# A Nanobody Against a Bacterial Globin

A methionine lay on one helix of the target, a globin from an Alphaproteobacteria bacterium, with leucines beside it and acidic side chains around them. A nanobody of 116 residues was modelled against this site with all three binding loops, CDR1 to CDR3, in contact. Every structure and every change in binding described here was computed, not measured.

Target sequence: MTIMSVQGENILESLELVSEAQGDLTEPVYAILFDAHPELEPLFALDTDGGVRGSMLQYALECIMDYIGDRTLVTNFVSSSRYVHHGYGVPEHDFDDFFVAIKQCCQATLGARWTDAMDAEWQAMLKDLSNMKGI

Starting nanobody: QVQLVESGGGLVQPRGSLRLSCAASGFTSLIIGMSWYRQAPGKEREMVSTIRERRDRTNYSDSVKGRFTISRDNAKNTVYLHMNSLKPEDTAVYYCNAQGFRGSPWGQGTQVTVSS

In silico complex, binder last:
């Protein structure tokens, strides 16, 4: 089992390449999320300037950055993000779809530069994040 | 939403030393790496050194290896460039850059002049 052994170097490399190619990930991530989960889009009807969407993306990225760092705060970040989504009426499992949308955005951005090692590490991280806060 | 402020530039003699500082403020948790670039008059901006915010990996251009050192003070959200054995060819405006996902801001730059 590799969950505790995810090194994160391939995730970090993918994020470095994505940040070079994209200025702001908000629009492409939410386009992917709403394409896969159109029932979520009405929840953002009052977010006319994108501020809520931007803040939620920022929180999810902070979870990822902590995970590939020292993992001292990631459980609290994940719990807080799930709690905020619950306050908007979004089921907690739909928060995990947000991490999936971020991975898919990175993969789409990199195209041929997306490696099997990146995919495997991202998948392992997403599985670990989905198990945080116990189930 | 990240702001960068460089400082520490100035006039220095050949073989001298300088320490540049780049203080970051704002939402610094999303910075993936910090870099120093430089631009001499009439030349393209070029990478000098990089440091990752996580897993502390550093890189240097060939022109500065062994002479320049990049470091970070996490408590101050500040990245330093320690420049030793300075040459007239190091004369440039030095810029700090923060690589992130909500834009990649630049500082306003600090002038380094190595007199001949």

Residues were numbered sequentially along each chain, not by an antibody convention.

## The CDR3 loop and neighboring CDR2

Predicted affinity after changing the binder's arginine 102 to glycine turned out about the same. In CDR3, Arg102 had formed a salt bridge with target Asp24 and a hydrogen bond to the backbone of target Gly54. Glycine only grazed target Gly23, and binder Phe101 lost its backbone hydrogen bond with target Leu25 while gaining contact with target Val18. The contacts did not explain why these losses cost so little. The starting design remained the running best.

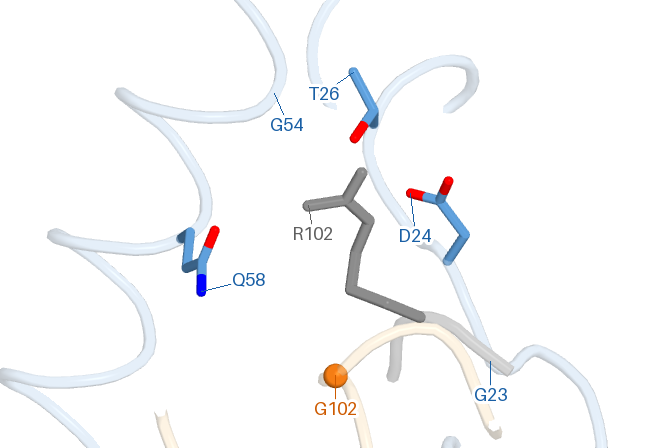
Arginine 102 to glycine, with the old side chain in gray, the new residue in orange, and target Gly23, Asp24 and Gly54 in blue. Dashes in these pictures mark polar contacts in a single prediction; the discussion ignores those that don't recur across predictions.

Applied together to the running best, arginine 54 to glutamate and glycine 100 to alanine were predicted to disfavor binding. Arg54 in CDR2 had rested on target Met65, and Gly100 in CDR3 had brushed target Ser19. The mutant could not be placed reliably and was dropped. Repulsion from the acidic site or crowding of the loop might have been responsible, but neither substitution was tested alone.

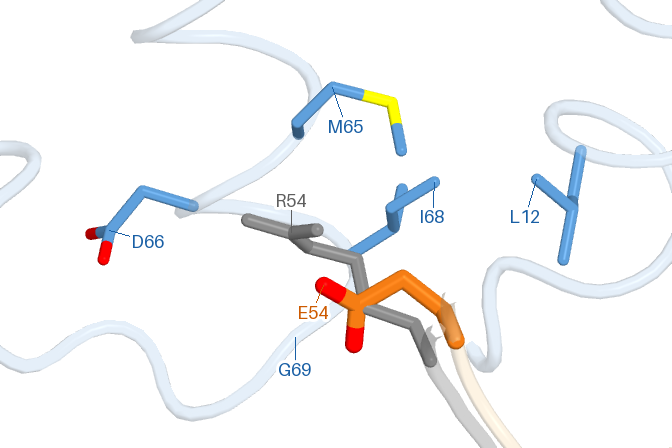
Arginine 54 to glutamate, with target Leu12, Met65 and Asp66.

Changing serine 104 to asparagine raised the binder's predicted affinity. This CDR3 serine had made no lasting contact, whereas the longer amide hydrogen-bonded to the backbone of target Ser19. The new bond apparently outweighed the loss of binder Gln99's hydrogen bonds to target Glu16 and Ser19, and of binder Phe27's contact with target Gln58. Asn104 was carried forward.

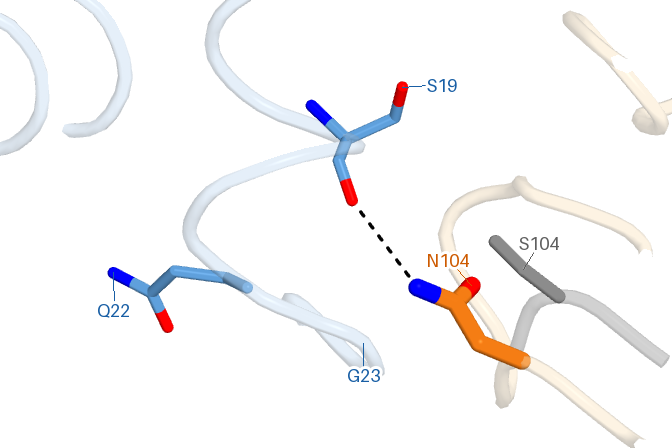
Serine 104 to asparagine, with target Ser19, Gln22 and Gly23.

The glutamine 99 to isoleucine mutant gave a predicted loss of affinity. Gln99 in CDR3 had by now only skimmed target Ser19 and Glu20, and isoleucine skimmed Ser19 alone. Although the backbone of binder Gly100 gained a hydrogen bond to that serine, a branched hydrocarbon probably suited this polar spot poorly. Glutamine stayed.

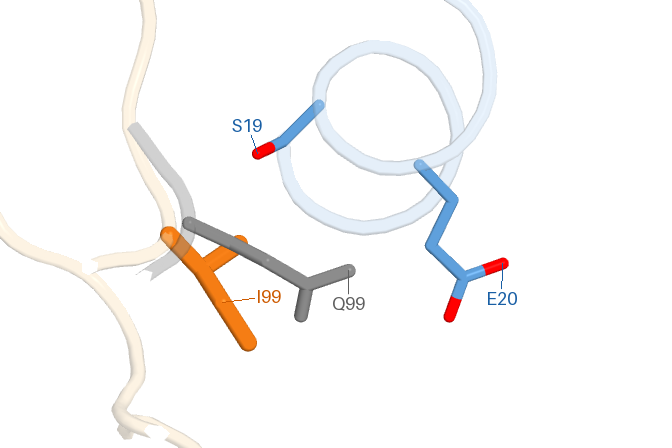
Glutamine 99 to isoleucine, with target Ser19 and Glu20.

Judged against the running best, the arginine 102 to asparagine mutant had a looser predicted hold. The salt bridge to target Asp24 and hydrogen bonds to target Gly54 and Gln58 gave way to a backbone hydrogen bond with target Gly23. Binder Phe101 also lost its bond to target Leu25. Arginine was kept; its reach and charge seemed to matter here, although glycine had been tolerated in the starting design.

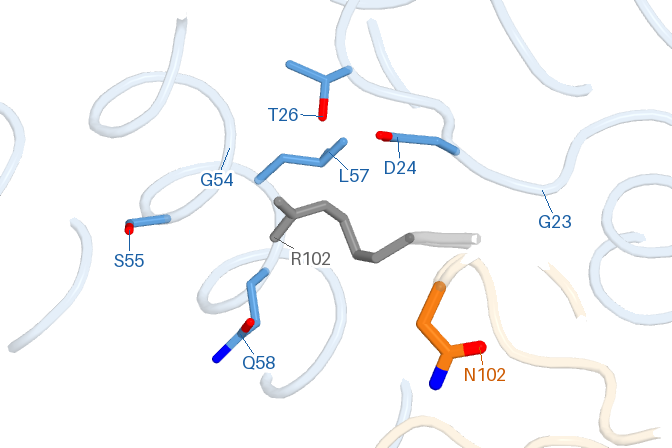
Arginine 102 to asparagine, with target Gly23, Asp24, Gly54 and Gln58.

## The leucine and methionine patch

Phenylalanine 101 to leucine, within CDR3, favored binding in the model. The ring had lain against target Leu15, Ser19, Leu25 and Leu61. Leucine kept the contacts with those leucines and the backbone bond to Leu25, and traded Ser19 for target Met65. Binder Gln99 regained its hydrogen bonds, and binder Arg102 reached target Leu61. The smaller nonpolar side chain may have let the loop settle more closely, and it joined the running best.

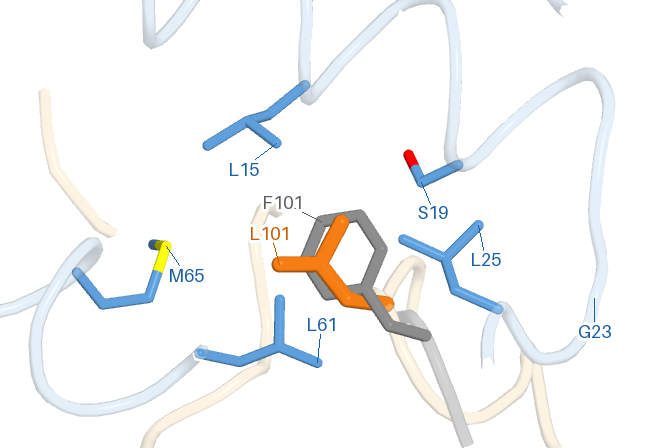
Phenylalanine 101 to leucine, with target Leu15, Leu25, Leu61 and Met65.

Following isoleucine 32 to lysine with glycine 103 to tyrosine, computed affinity turned out far lower. In CDR1, Lys32 kept isoleucine's contact with target Met65 but not with Glu16. In CDR3, Tyr103 lost glycine's backbone bond with target Gly23 and scarcely reached target Gln58. Binder Arg54 and Arg55 also lost contacts. Either a charge beside the nonpolar patch or a bulky ring in the loop could have caused the drop, and both were discarded.

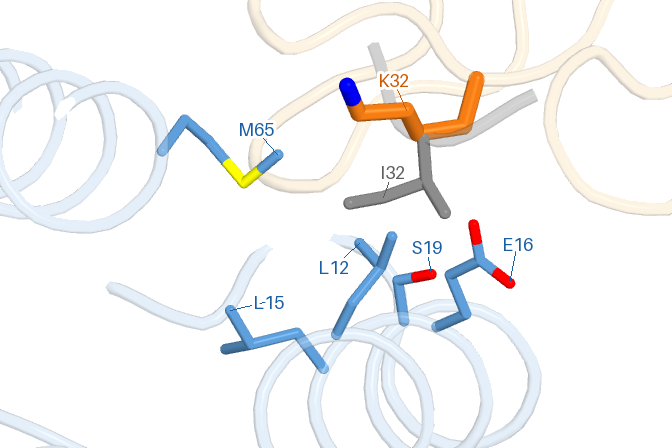
Isoleucine 32 to lysine, with target Leu12, Leu15, Glu16 and Met65.

Applied to the running best, leucine 101 to glutamate strongly disfavored predicted binding. Leucine had nestled among target Leu15, Leu25, Leu61 and Met65, but no dependable arrangement emerged for the mutant. Burying a carboxylate there would probably have stripped away its water without supplying a countercharge. Leu101 was retained.

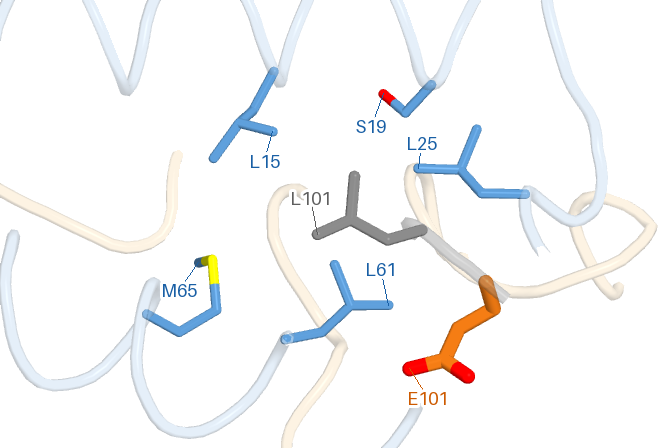
Leucine 101 to glutamate, laid onto the earlier design's pose, with target Leu15, Leu25, Leu61 and Met65.

## The polar rim

Changing glutamine 99 to asparagine left predicted affinity essentially unchanged. The shorter amide gave up hydrogen bonds to target Ser19 and the Glu16 backbone, and binder Gly103 lost its bond to target Gly23. New hydrogen bonds, from binder Gly100 to target Ser19 and from binder Arg54 to the backbone of target Met65, may have compensated. The mutant was not adopted.

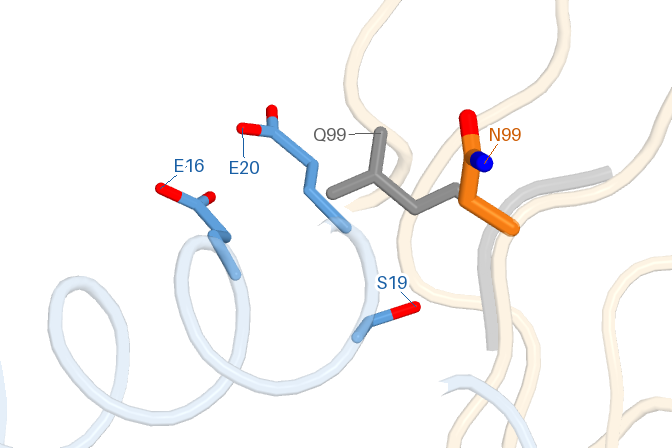
Glutamine 99 to asparagine, with target Glu16, Ser19 and Glu20.

The arginine 102 to tyrosine mutant led to a predicted affinity loss. Tyrosine preserved the contacts with target Gly54, but not the salt bridge to Asp24, the hydrogen bonds to Thr26 and Gln58, or the packing against Leu57 and Leu61. A rigid, neutral ring apparently could not serve all these target residues as the flexible cation had, so arginine stayed.

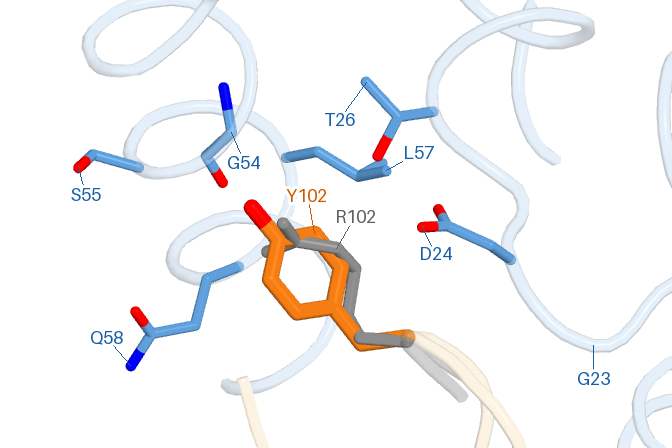
Arginine 102 to tyrosine, with target Asp24, Thr26, Gly54 and Gln58.

Compared with the running best, the serine 29 to alanine mutant's modelled hold was neither firmer nor looser. This CDR1 serine had hydrogen-bonded to target Glu62, and alanine simply leaned on the same residue. The bond was perhaps worth little because water could replace it. Serine remained in place.

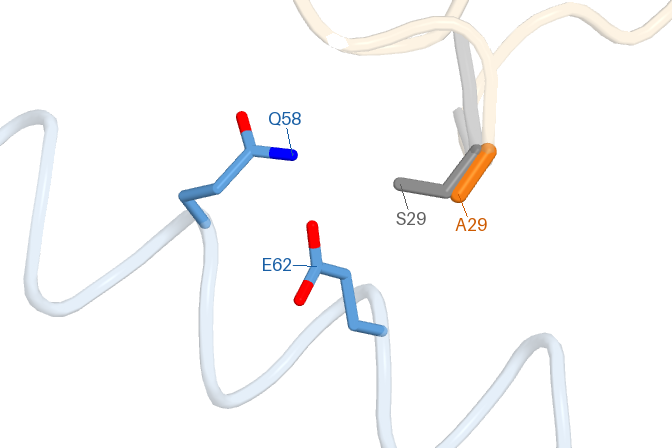
Serine 29 to alanine, with target Gln58 and Glu62.

## The helical face and its adjoining loop

Isoleucine 32 to valine and arginine 54 to phenylalanine, within CDR1 and CDR2, together had a neutral influence on predicted binding. Valine kept the contacts with target Glu16 and Met65 and added Leu12, while phenylalanine lay on target Glu9 and Leu12 instead of Leu12 and Met65. Binder Arg55 lost its salt bridge to target Glu16. Gains and losses plausibly cancelled, and neither substitution was kept.

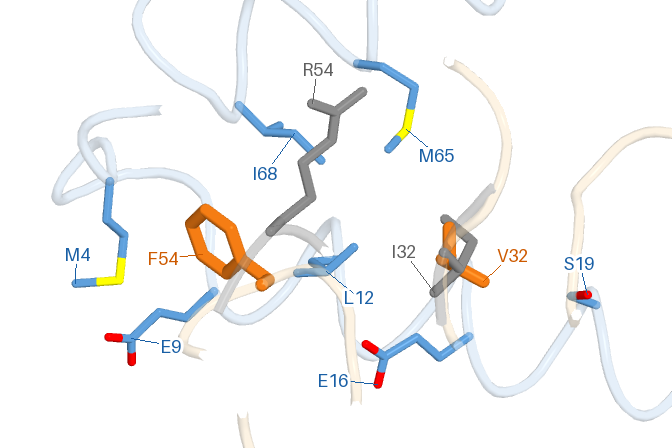
Isoleucine 32 to valine and arginine 54 to phenylalanine, with target Glu9, Leu12, Glu16 and Met65.

Expected affinity after arginine 52 to lysine with glutamine 99 to asparagine turned out higher. In CDR2, Arg52 had paired with target Glu16, whereas lysine formed its salt bridge with target Glu20. Asn99 lost glutamine's hydrogen bonds and lightly touched target Ser19 and Glu20. Since asparagine alone had been neutral in the same design, the gain likely came from lysine or from the pairing. Both were carried forward.

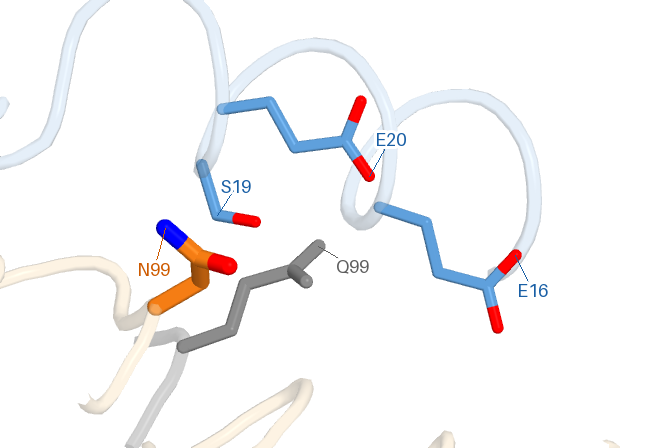
Glutamine 99 to asparagine in the double mutant, with target Glu16, Ser19 and Glu20.

Introduced into this running best, phenylalanine 27 to tyrosine and isoleucine 32 to methionine were predicted to favor binding. Both lay in CDR1. Tyrosine rested on target Gln58 as phenylalanine had, while methionine added target Leu15 to the contacts with Glu16, Ser19 and Met65. Binder Asn99 also settled against target Ser19 and Glu20. Methionine's flexible chain may have fitted the nonpolar patch better, but the two effects could not be separated. Both substitutions were kept.

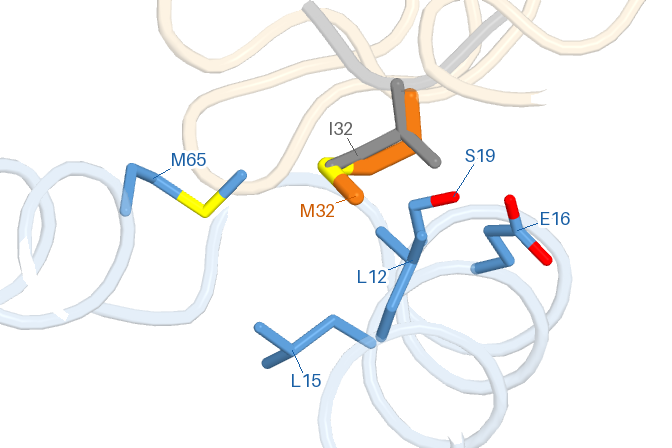
Isoleucine 32 to methionine, with target Leu15, Glu16, Ser19 and Met65.

Changing arginine 102 to serine lowered the binder's predicted affinity. Serine made only glancing contact with target Gly23 and Asp24, and was presumably too short to replace arginine's salt bridge, hydrogen bonds and packing. Binder Gly103 recovered its backbone bond with target Gly23, apparently too little to compensate. Arginine was retained.

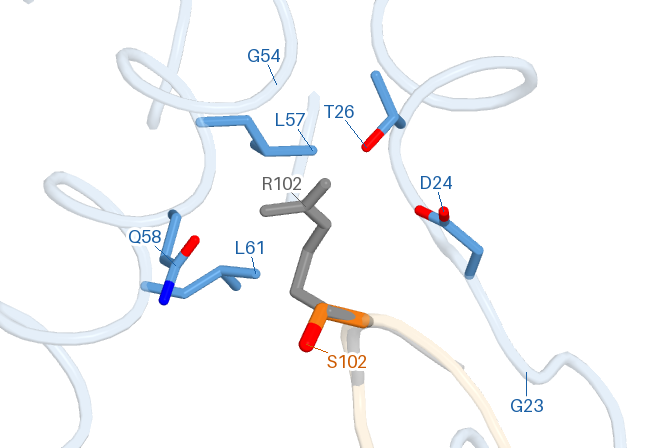
Arginine 102 to serine, with target Gly23, Asp24, Thr26, Gly54 and Gln58.

## The whole interface

The best design overall carried Tyr27, Met32, Lys52, Asn99, Leu101 and Asn104. It was predicted to bind far better than the starting nanobody, and its interface was modelled with confidence.

Final nanobody: QVQLVESGGGLVQPRGSLRLSCAASGYTSLIMGMSWYRQAPGKEREMVSTIKERRDRTNYSDSVKGRFTISRDNAKNTVYLHMNSLKPEDTAVYYCNANGLRGNPWGQGTQVTVSS

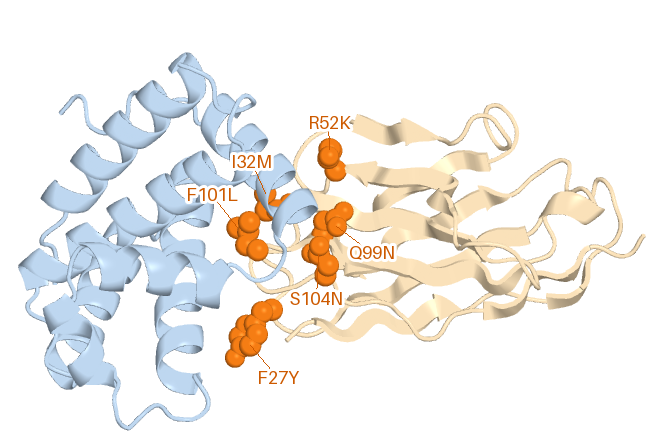
The final complex, with the target in pale blue, the binder in pale orange, and side chains that differ from the start as orange spheres.

The predictions favored a nonpolar center with a polar, positively charged border. At the center, binder position 101 did best with leucine against target Leu15, Leu25 and Leu61. Position 32 suited a nonpolar side chain beside target Met65, with methionine favored in the company of Tyr27. At the border, binder Arg102 paired with target Asp24, Lys52 with target Glu20, and the unvaried Arg55 with target Glu9 and Glu16. Asparagine at binder position 104 reached the backbone of target Ser19, position 99 accepted either amide, and position 29 took serine or alanine.

The predictions disfavored glutamate at binder position 101 and the combination of Lys32 with Tyr103 most strongly. They also argued against Glu54 with Ala100, against isoleucine at 99 and, in designs carrying Asn104, against exchanging Arg102 for asparagine, tyrosine or serine.